# Designing a minibinder against a HicA family toxin

The target was a type II toxin-antitoxin system HicA family toxin from a Bacillota bacterium.

Target sequence: MGEANRRDVESALHKKGFRRSNGSHRKFVFYTRGGKKTSVWTEISHGSSHRDLSEFILHKMADQCRLSYAQFRRLIECPMSREEYEGLLVQNGDVRE

Starting binder sequence: MKTKLELMYEYWDLHNEAMKIKMALEDAGEDIDEILSSVDEDEREKVHDEFMDNPNPTIEELEESIAVEKRVLDALR

Predicted structure:
Amino acid sequence: MGEANRRDVESALHKKGFRRSNGSHRKFVFYTRGGKKTSVWTEISHGSSHRDLSEFILHKMADQCRLSYAQFRRLIECPMSREEYEGLLVQNGDVRE
Amino acid sequence: MKTKLELMYEYWDLHNEAMKIKMALEDAGEDIDEILSSVDEDEREKVHDEFMDNPNPTIEELEESIAVEKRVLDALR
Repeated sequence: MGEANRRDVESALHKKGFRRSNGSHRKFVFYTRGGKKTSVWTEISHGSSHRDLSEFILHKMADQCRLSYAQFRRLIECPMSREEYEGLLVQNGDVRE
Repeated sequence: MKTKLELMYEYWDLHNEAMKIKMALEDAGEDIDEILSSVDEDEREKVHDEFMDNPNPTIEELEESIAVEKRVLDALR
């Protein structure tokens, strides 16, 4: 329960507005609905040894996404929409529209 | 002597700082590959992938990863 499948997390990030950056297989950068690249990013490894991301890594990914761990789980597991996430980032001053 | 958990936090702090600098340099149009030419790309990728994939690294593995990331930061700064 504290772990998450790597591919599921990657898929969720893509659906929520993250795009894989050029020149790196591991970095995902958030883009606003208007297509603006932001300074908000997170990372996922290739997963050569393990299929799941550990709870420790998920907490750190949450920090990179500017979320609490609970909010990050909501983002990845679908209750939080891309629109809600972008709104939180704007509200917190992490992103300008 | 640092605990394993303290070393894991240290690696993450170094790595996140390096990533922030890399993004700023990329946005400014700098060539990251040239700037980081003194630190082997395969070595940088290996230590990060091993950290991300291994839920229980050894002290020695963590110390190696930290050393590599410090070299990256030195090159970026």

All structures and binding effects described here were predicted by computer, and none is an experimental finding.

## The surface around target E43

The first variant was L5V+H48K. Binder L5 grazed target F56, while H48 hydrogen-bonded to target R26 and E43. Predicted affinity was compromised relative to the starting design, which remained the baseline. The variant could not be placed reliably. Lysine beside target R26 may have been unfavorable, but the mutations were not tested separately.

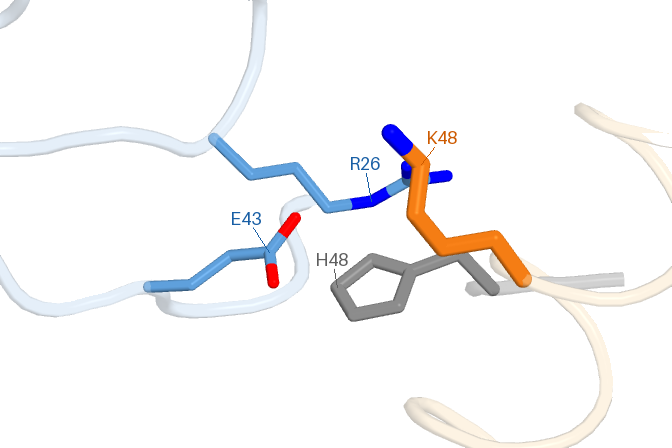
H48K near target R26 and E43, with the old side chain gray, the new one orange and target residues blue. Each close-up shows one of several predicted models, with close polar atoms joined by dashes; a bond that most other predictions lack is treated as absent in the text.

In H15F+M23Y+D27S+E45V, binder H15 had hydrogen-bonded to target E43, M23 had rested on target W41, and D27 and E45 had formed salt bridges with target K37 and R26, respectively. Compared with the baseline, the set was predicted to reduce affinity. No dependable complex emerged, perhaps because so much polar pairing was removed together.

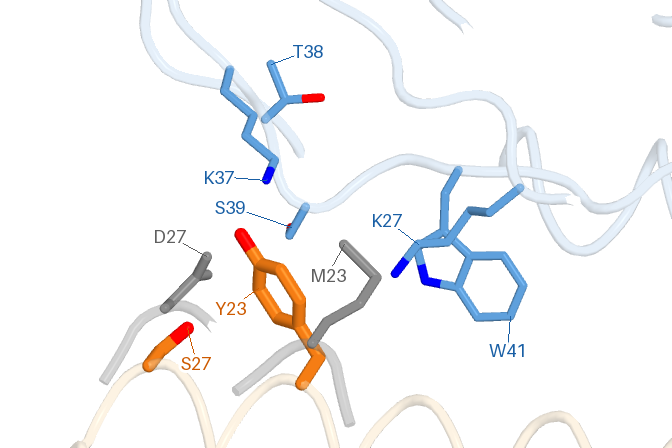
M23Y and D27S with target K27, K37, T38, S39 and W41.

H48F+I59K replaced the binder histidine bonded to target R26 and E43, along with a helix 4 residue that made no lasting contact. Predicted affinity increased, and this became the baseline. F48 lay against target R26, E43 and S45, although binder D53 lost its salt bridge to target R6. K59 stayed clear of the interface. Covering this patch with a nonpolar ring plausibly outweighed the lost bonds, though a contribution from K59 could not be excluded.

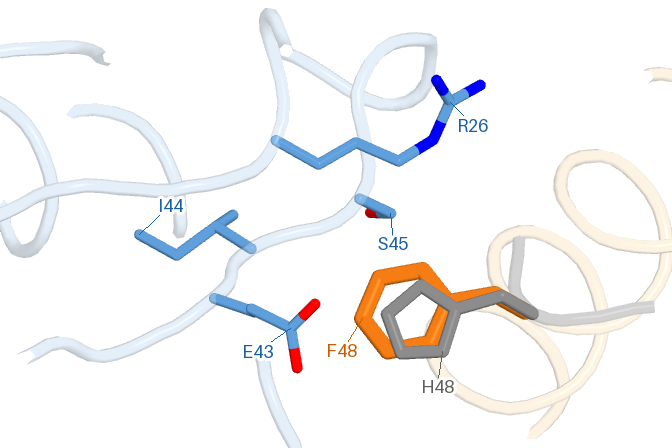
H48F with target R26, E43, I44 and S45.

## Aromatic side chains across the interface

W12→F shrank the binder ring that lay against target K60 and Q64. It likely made a much looser binder than the baseline. The model found no convincing arrangement, suggesting that tryptophan's broad face was needed to cover the methylene groups of these long side chains.

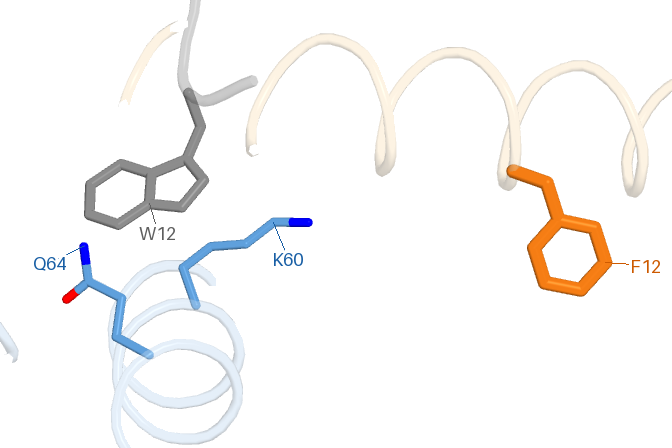
W12→F laid onto the earlier design's pose, with target K60 and Q64.

F51→Y added a hydroxyl to the binder ring nestled against target F56 and I57. Predicted affinity was compromised, and F51 stayed. The binding geometry became uncertain. A hydroxyl in this hydrophobic patch may have lost its water without finding another partner.

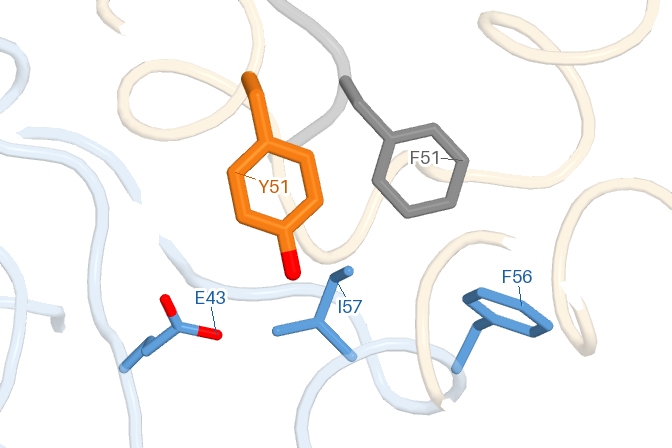
F51→Y laid onto the earlier design's pose, with target E43, F56 and I57.

W12Y+F48I altered both the binder ring against target K60 and Q64 and the one against target R26, E43 and S45. The pair was predicted to reduce affinity greatly. No reliable complex was obtained. Shrinking W12 could have been enough, judging by the phenylalanine variant, so the effect of I48 remained unknown.

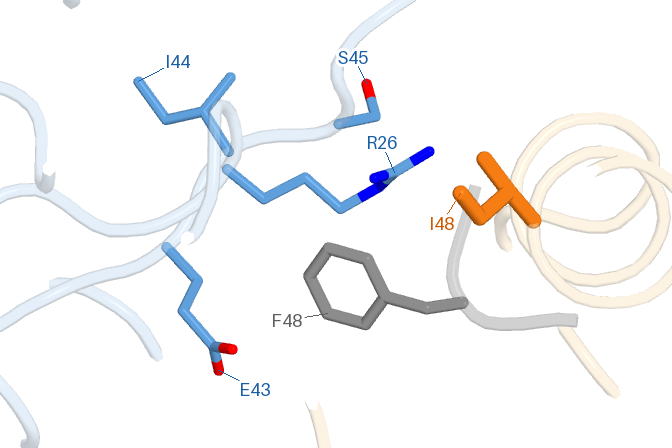
F48I laid onto the earlier design's pose, with target R26, E43, I44 and S45.

R44→W replaced a binder arginine in helix 3 that had no persistent partner on the target. Predicted affinity increased, and W44 joined the baseline. The indole reached target H25, and binder M52 picked up target L53, while binder L5 slipped off target F56. A large, rigid ring probably supplied packing that the flexible arginine had not.

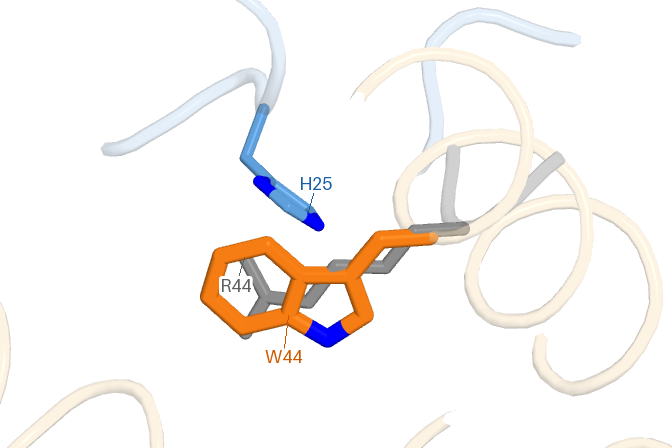
R44→W with target H25.

## Helix 1 and the target loop at S24 and H25

N16→V changed the helix 1 residue that hydrogen-bonded to target Q64. It likely made the binder far looser, and N16 was kept. The variant had no trustworthy placement. Valine cannot reproduce an amide's hydrogen bonds, and its branched shape suits helices poorly, so either property might have mattered.

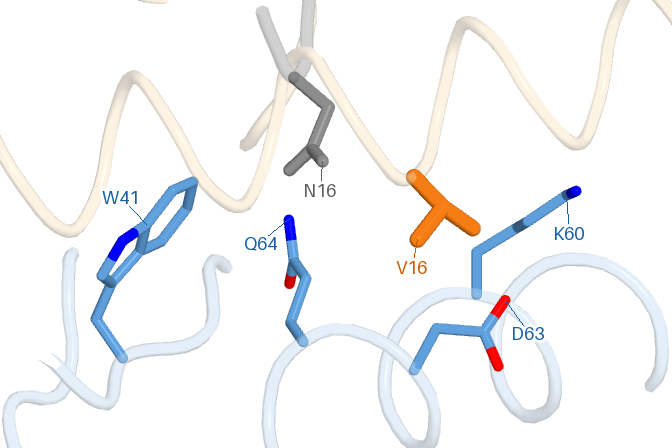
N16→V laid onto the earlier design's pose, with target W41, K60, D63 and Q64.

In E41I+F48Y, binder E41 had brushed target S24, and F48 had covered target E43, I44 and S45. Predicted affinity was severely compromised. The complex could not be modelled with confidence. An ill-fitting hydroxyl at position 48 or the loss of a polar group near target S24 could have been responsible.

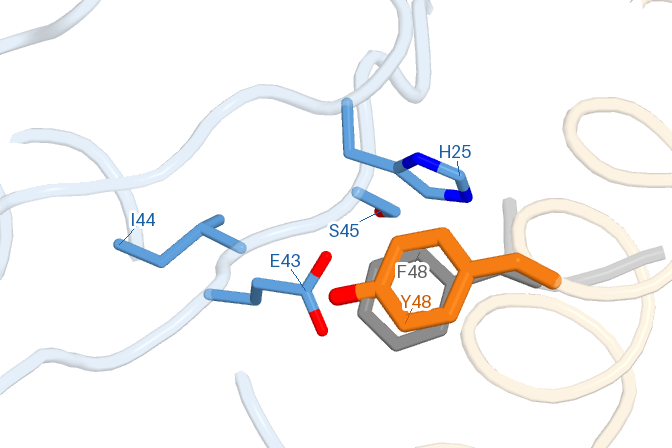
F48Y with target H25, E43, I44 and S45.

W44→Y put a smaller ring where the binder met target H25. It was predicted to reduce affinity, so W44 remained. Tyrosine made no sustained contact, and binder M23, D49 and M52 lost their packing with target K27, S45 and L53, respectively. Apparently the indole's size and shape mattered, beyond aromatic character alone.

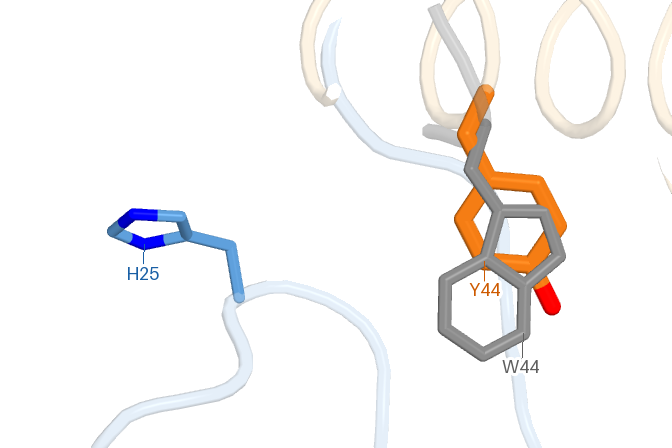
W44→Y with target H25.

Y9→H changed the helix 1 ring lying against target F56 and K60. Predicted affinity increased, giving a new baseline. H9 still touched target F56 and now hydrogen-bonded to target K60, and binder L5 returned to target F56. Binder E26 lost its salt bridge to target K27, and D53 its hydrogen bond to target S45. Neutral histidine can accept a hydrogen bond from lysine while offering a ring for packing, which probably suited this mixed site.

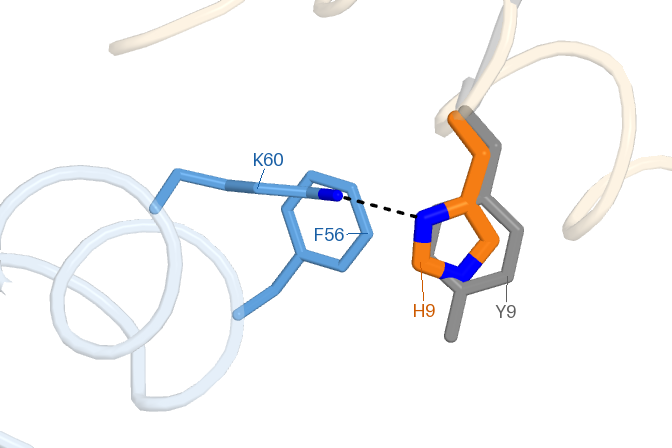
Y9→H with target F56 and K60.

## Helix 3 and the binder's periphery

E45→S shortened a binder residue that touched target S24 and H46 and hydrogen-bonded to the latter. It likely made a looser binder and was not retained. The serine bonded to target R26 instead, and binder D53 regained its bond to target S45. In this sequence, those gains apparently did not make up for the glutamate's contacts.

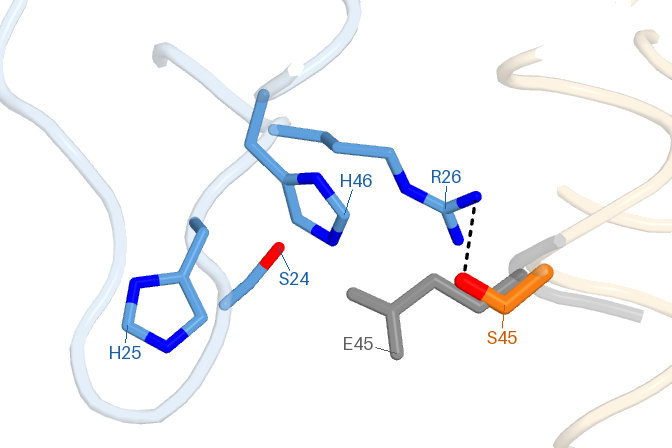
E45→S with target S24, H25, R26 and H46.

H15R+E45Q+F48G+F51L changed binder residues that engaged, in order, target E43, target S24 and H46, target E43 and S45, and target F56 and I57. Predicted affinity was heavily compromised. No credible binding mode appeared. Removing both phenylalanine rings probably hollowed out the interface, though no single mutation could be blamed.

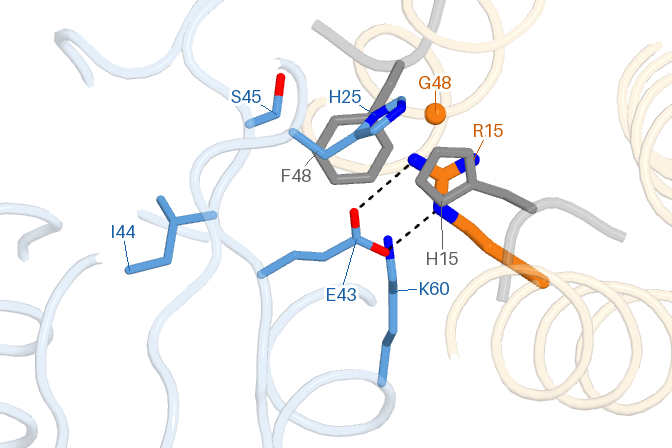
H15R and F48G with target H25, E43, I44, S45 and K60.

H9Y+E45G+D49A+P55Q came next. Binder H9 had engaged target F56 and K60, E45 and D49 had hydrogen-bonded to target H46, and P55 had skimmed target R51. The combination was predicted to reduce affinity sharply. Y9 touched target F56 and K60 without the hydrogen bond, while G45, A49 and Q55 only grazed target H25, S45 and D52, respectively. The combined loss of hydrogen bonds was a plausible cause.

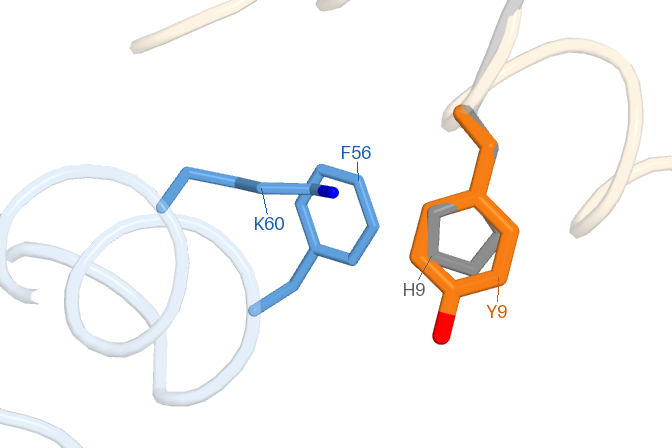
H9Y with target F56 and K60.

P55→K changed only the binder loop proline that lightly touched target R51. Predicted affinity decreased greatly, and P55 stayed. K55 found no stable partner, the binder shifted on the target, and binder D53 lost its backbone hydrogen bond with target R51. Proline's rigidity may have held this loop in position, which would also fit the previous variant's result.

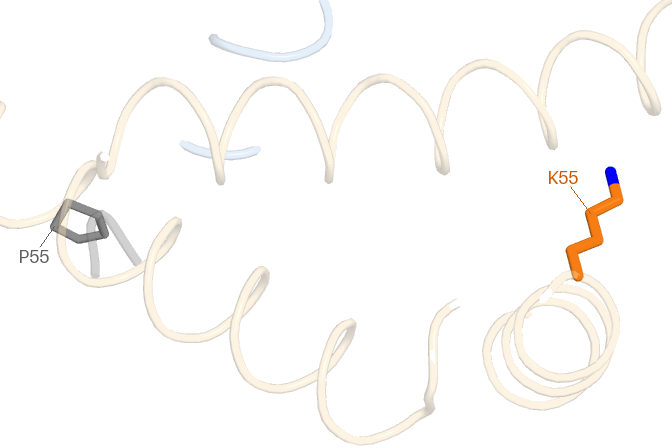
P55→K, with the old binder laid onto the new pose and no target residue close enough to draw.

Within K4Q+E45S+E50N+D74A, only binder E45 had consistently touched the target, at S24 and H46. The set likely made a tighter binder, and all of it entered the baseline. S45 hydrogen-bonded to the backbone of target S24, while Q4, N50 and A74 remained out of contact. Binder N16 gained packing with target W41, M19 traded target E43 for K27, and D27 formed a salt bridge with target K37. Because E45→S alone had lowered predicted affinity, the gain seemed to depend on one or more of the other mutations, in a way the contacts did not explain.

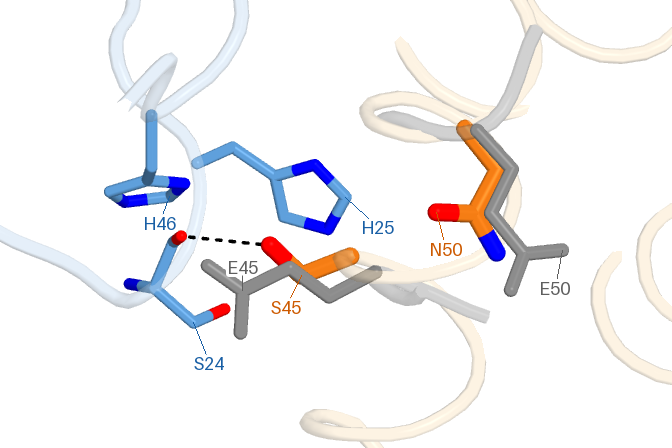
E45S and E50N with target S24, H25 and H46.

I35→V trimmed a helix 2 residue that did not engage the target. Predicted affinity was essentially unaltered, and the baseline kept I35. Valine made no lasting contact either, consistent with a conservative change outside the interface.

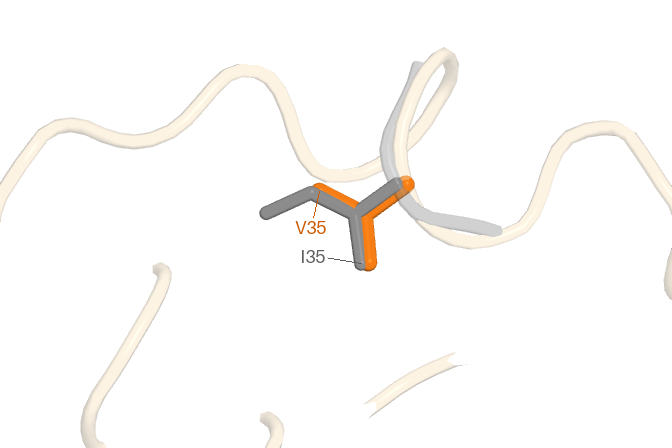
I35→V, with no target residue close enough to draw.

## The target strands carrying K27, W41 and E43

F48→N exchanged the binder ring over target E43, I44 and S45 for a small amide. It was predicted to reduce affinity and was set aside. N48 hydrogen-bonded to target E43, against which binder H15 now also packed. However, binder W12, M19 and M52 lost contact with target I57, K27 and L53, respectively. As the histidine had suggested, a hydrogen bond here seemed worth less than phenylalanine's packing.

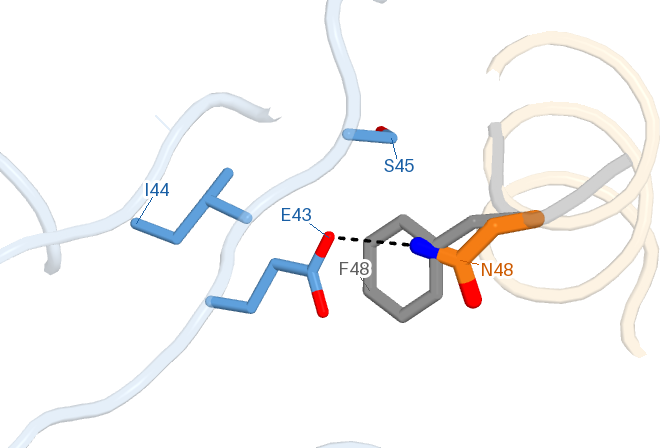
F48→N with target E43, I44 and S45.

M19→F replaced the binder methionine lying among target H25, K27 and W41. Predicted affinity decreased markedly, so M19 remained. F19 kept those partners and added target E43, which binder H15 also packed against. Yet binder N16 lost target W41, and binder E41 and S45 lost their hydrogen bonds to target S24. The rigid ring may have displaced its neighbors where methionine could bend to fit.

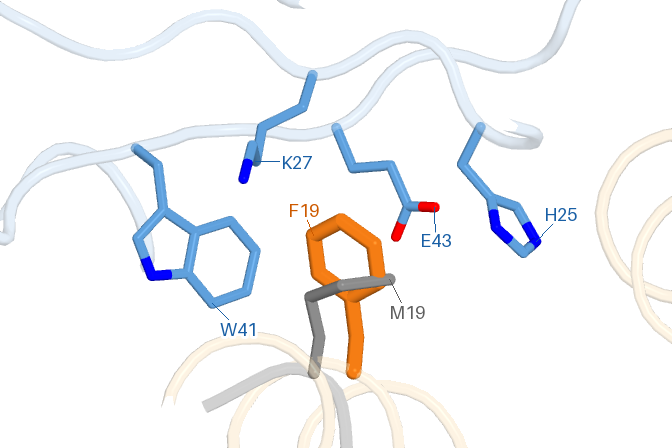
M19→F with target H25, K27, W41 and E43.

## What the predictions favored

The best design carried K4Q+Y9H+R44W+E45S+H48F+E50N+I59K+D74A. It had a confidently modelled interface and was predicted to bind far better than the starting design.

Final binder sequence: MKTQLELMHEYWDLHNEAMKIKMALEDAGEDIDEILSSVDEDEWSKVFDNFMDNPNPTKEELEESIAVEKRVLAALR

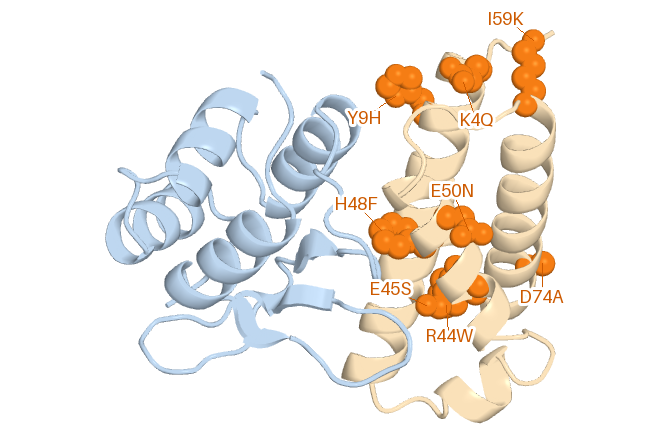
The final complex, with the target pale blue, the binder pale orange and side chains that differ from the start as orange spheres.

The predictions favored nonpolar packing from binder helices 1 and 3. Binder L5, M8 and F51 gathered around target F56, and M52 covered target I44, S45, L53 and I57. Tryptophan was preferred at binder position 12, against target I57, K60 and Q64, and at 44, against target H25. Phenylalanine suited position 48, over target E43 to S45, and flexible methionine suited 19, beside target K27 and W41.

Among polar contacts, the predictions favored binder H9 for target K60 and N16 for target Q64. The final model also paired binder H15 with target E43, D27 with target K37, E41 and S45 with target S24, D49 with target H46, and D53 with target R6, although these were not individually shown to help. Serine at binder position 45 was favored only alongside its accompanying mutations.

The changes to avoid, by these predictions, were smaller rings at binder positions 12 and 44, a polar replacement for F48, a hydroxyl on F51, valine at 16, a rigid ring at 19 and loss of the loop proline at 55.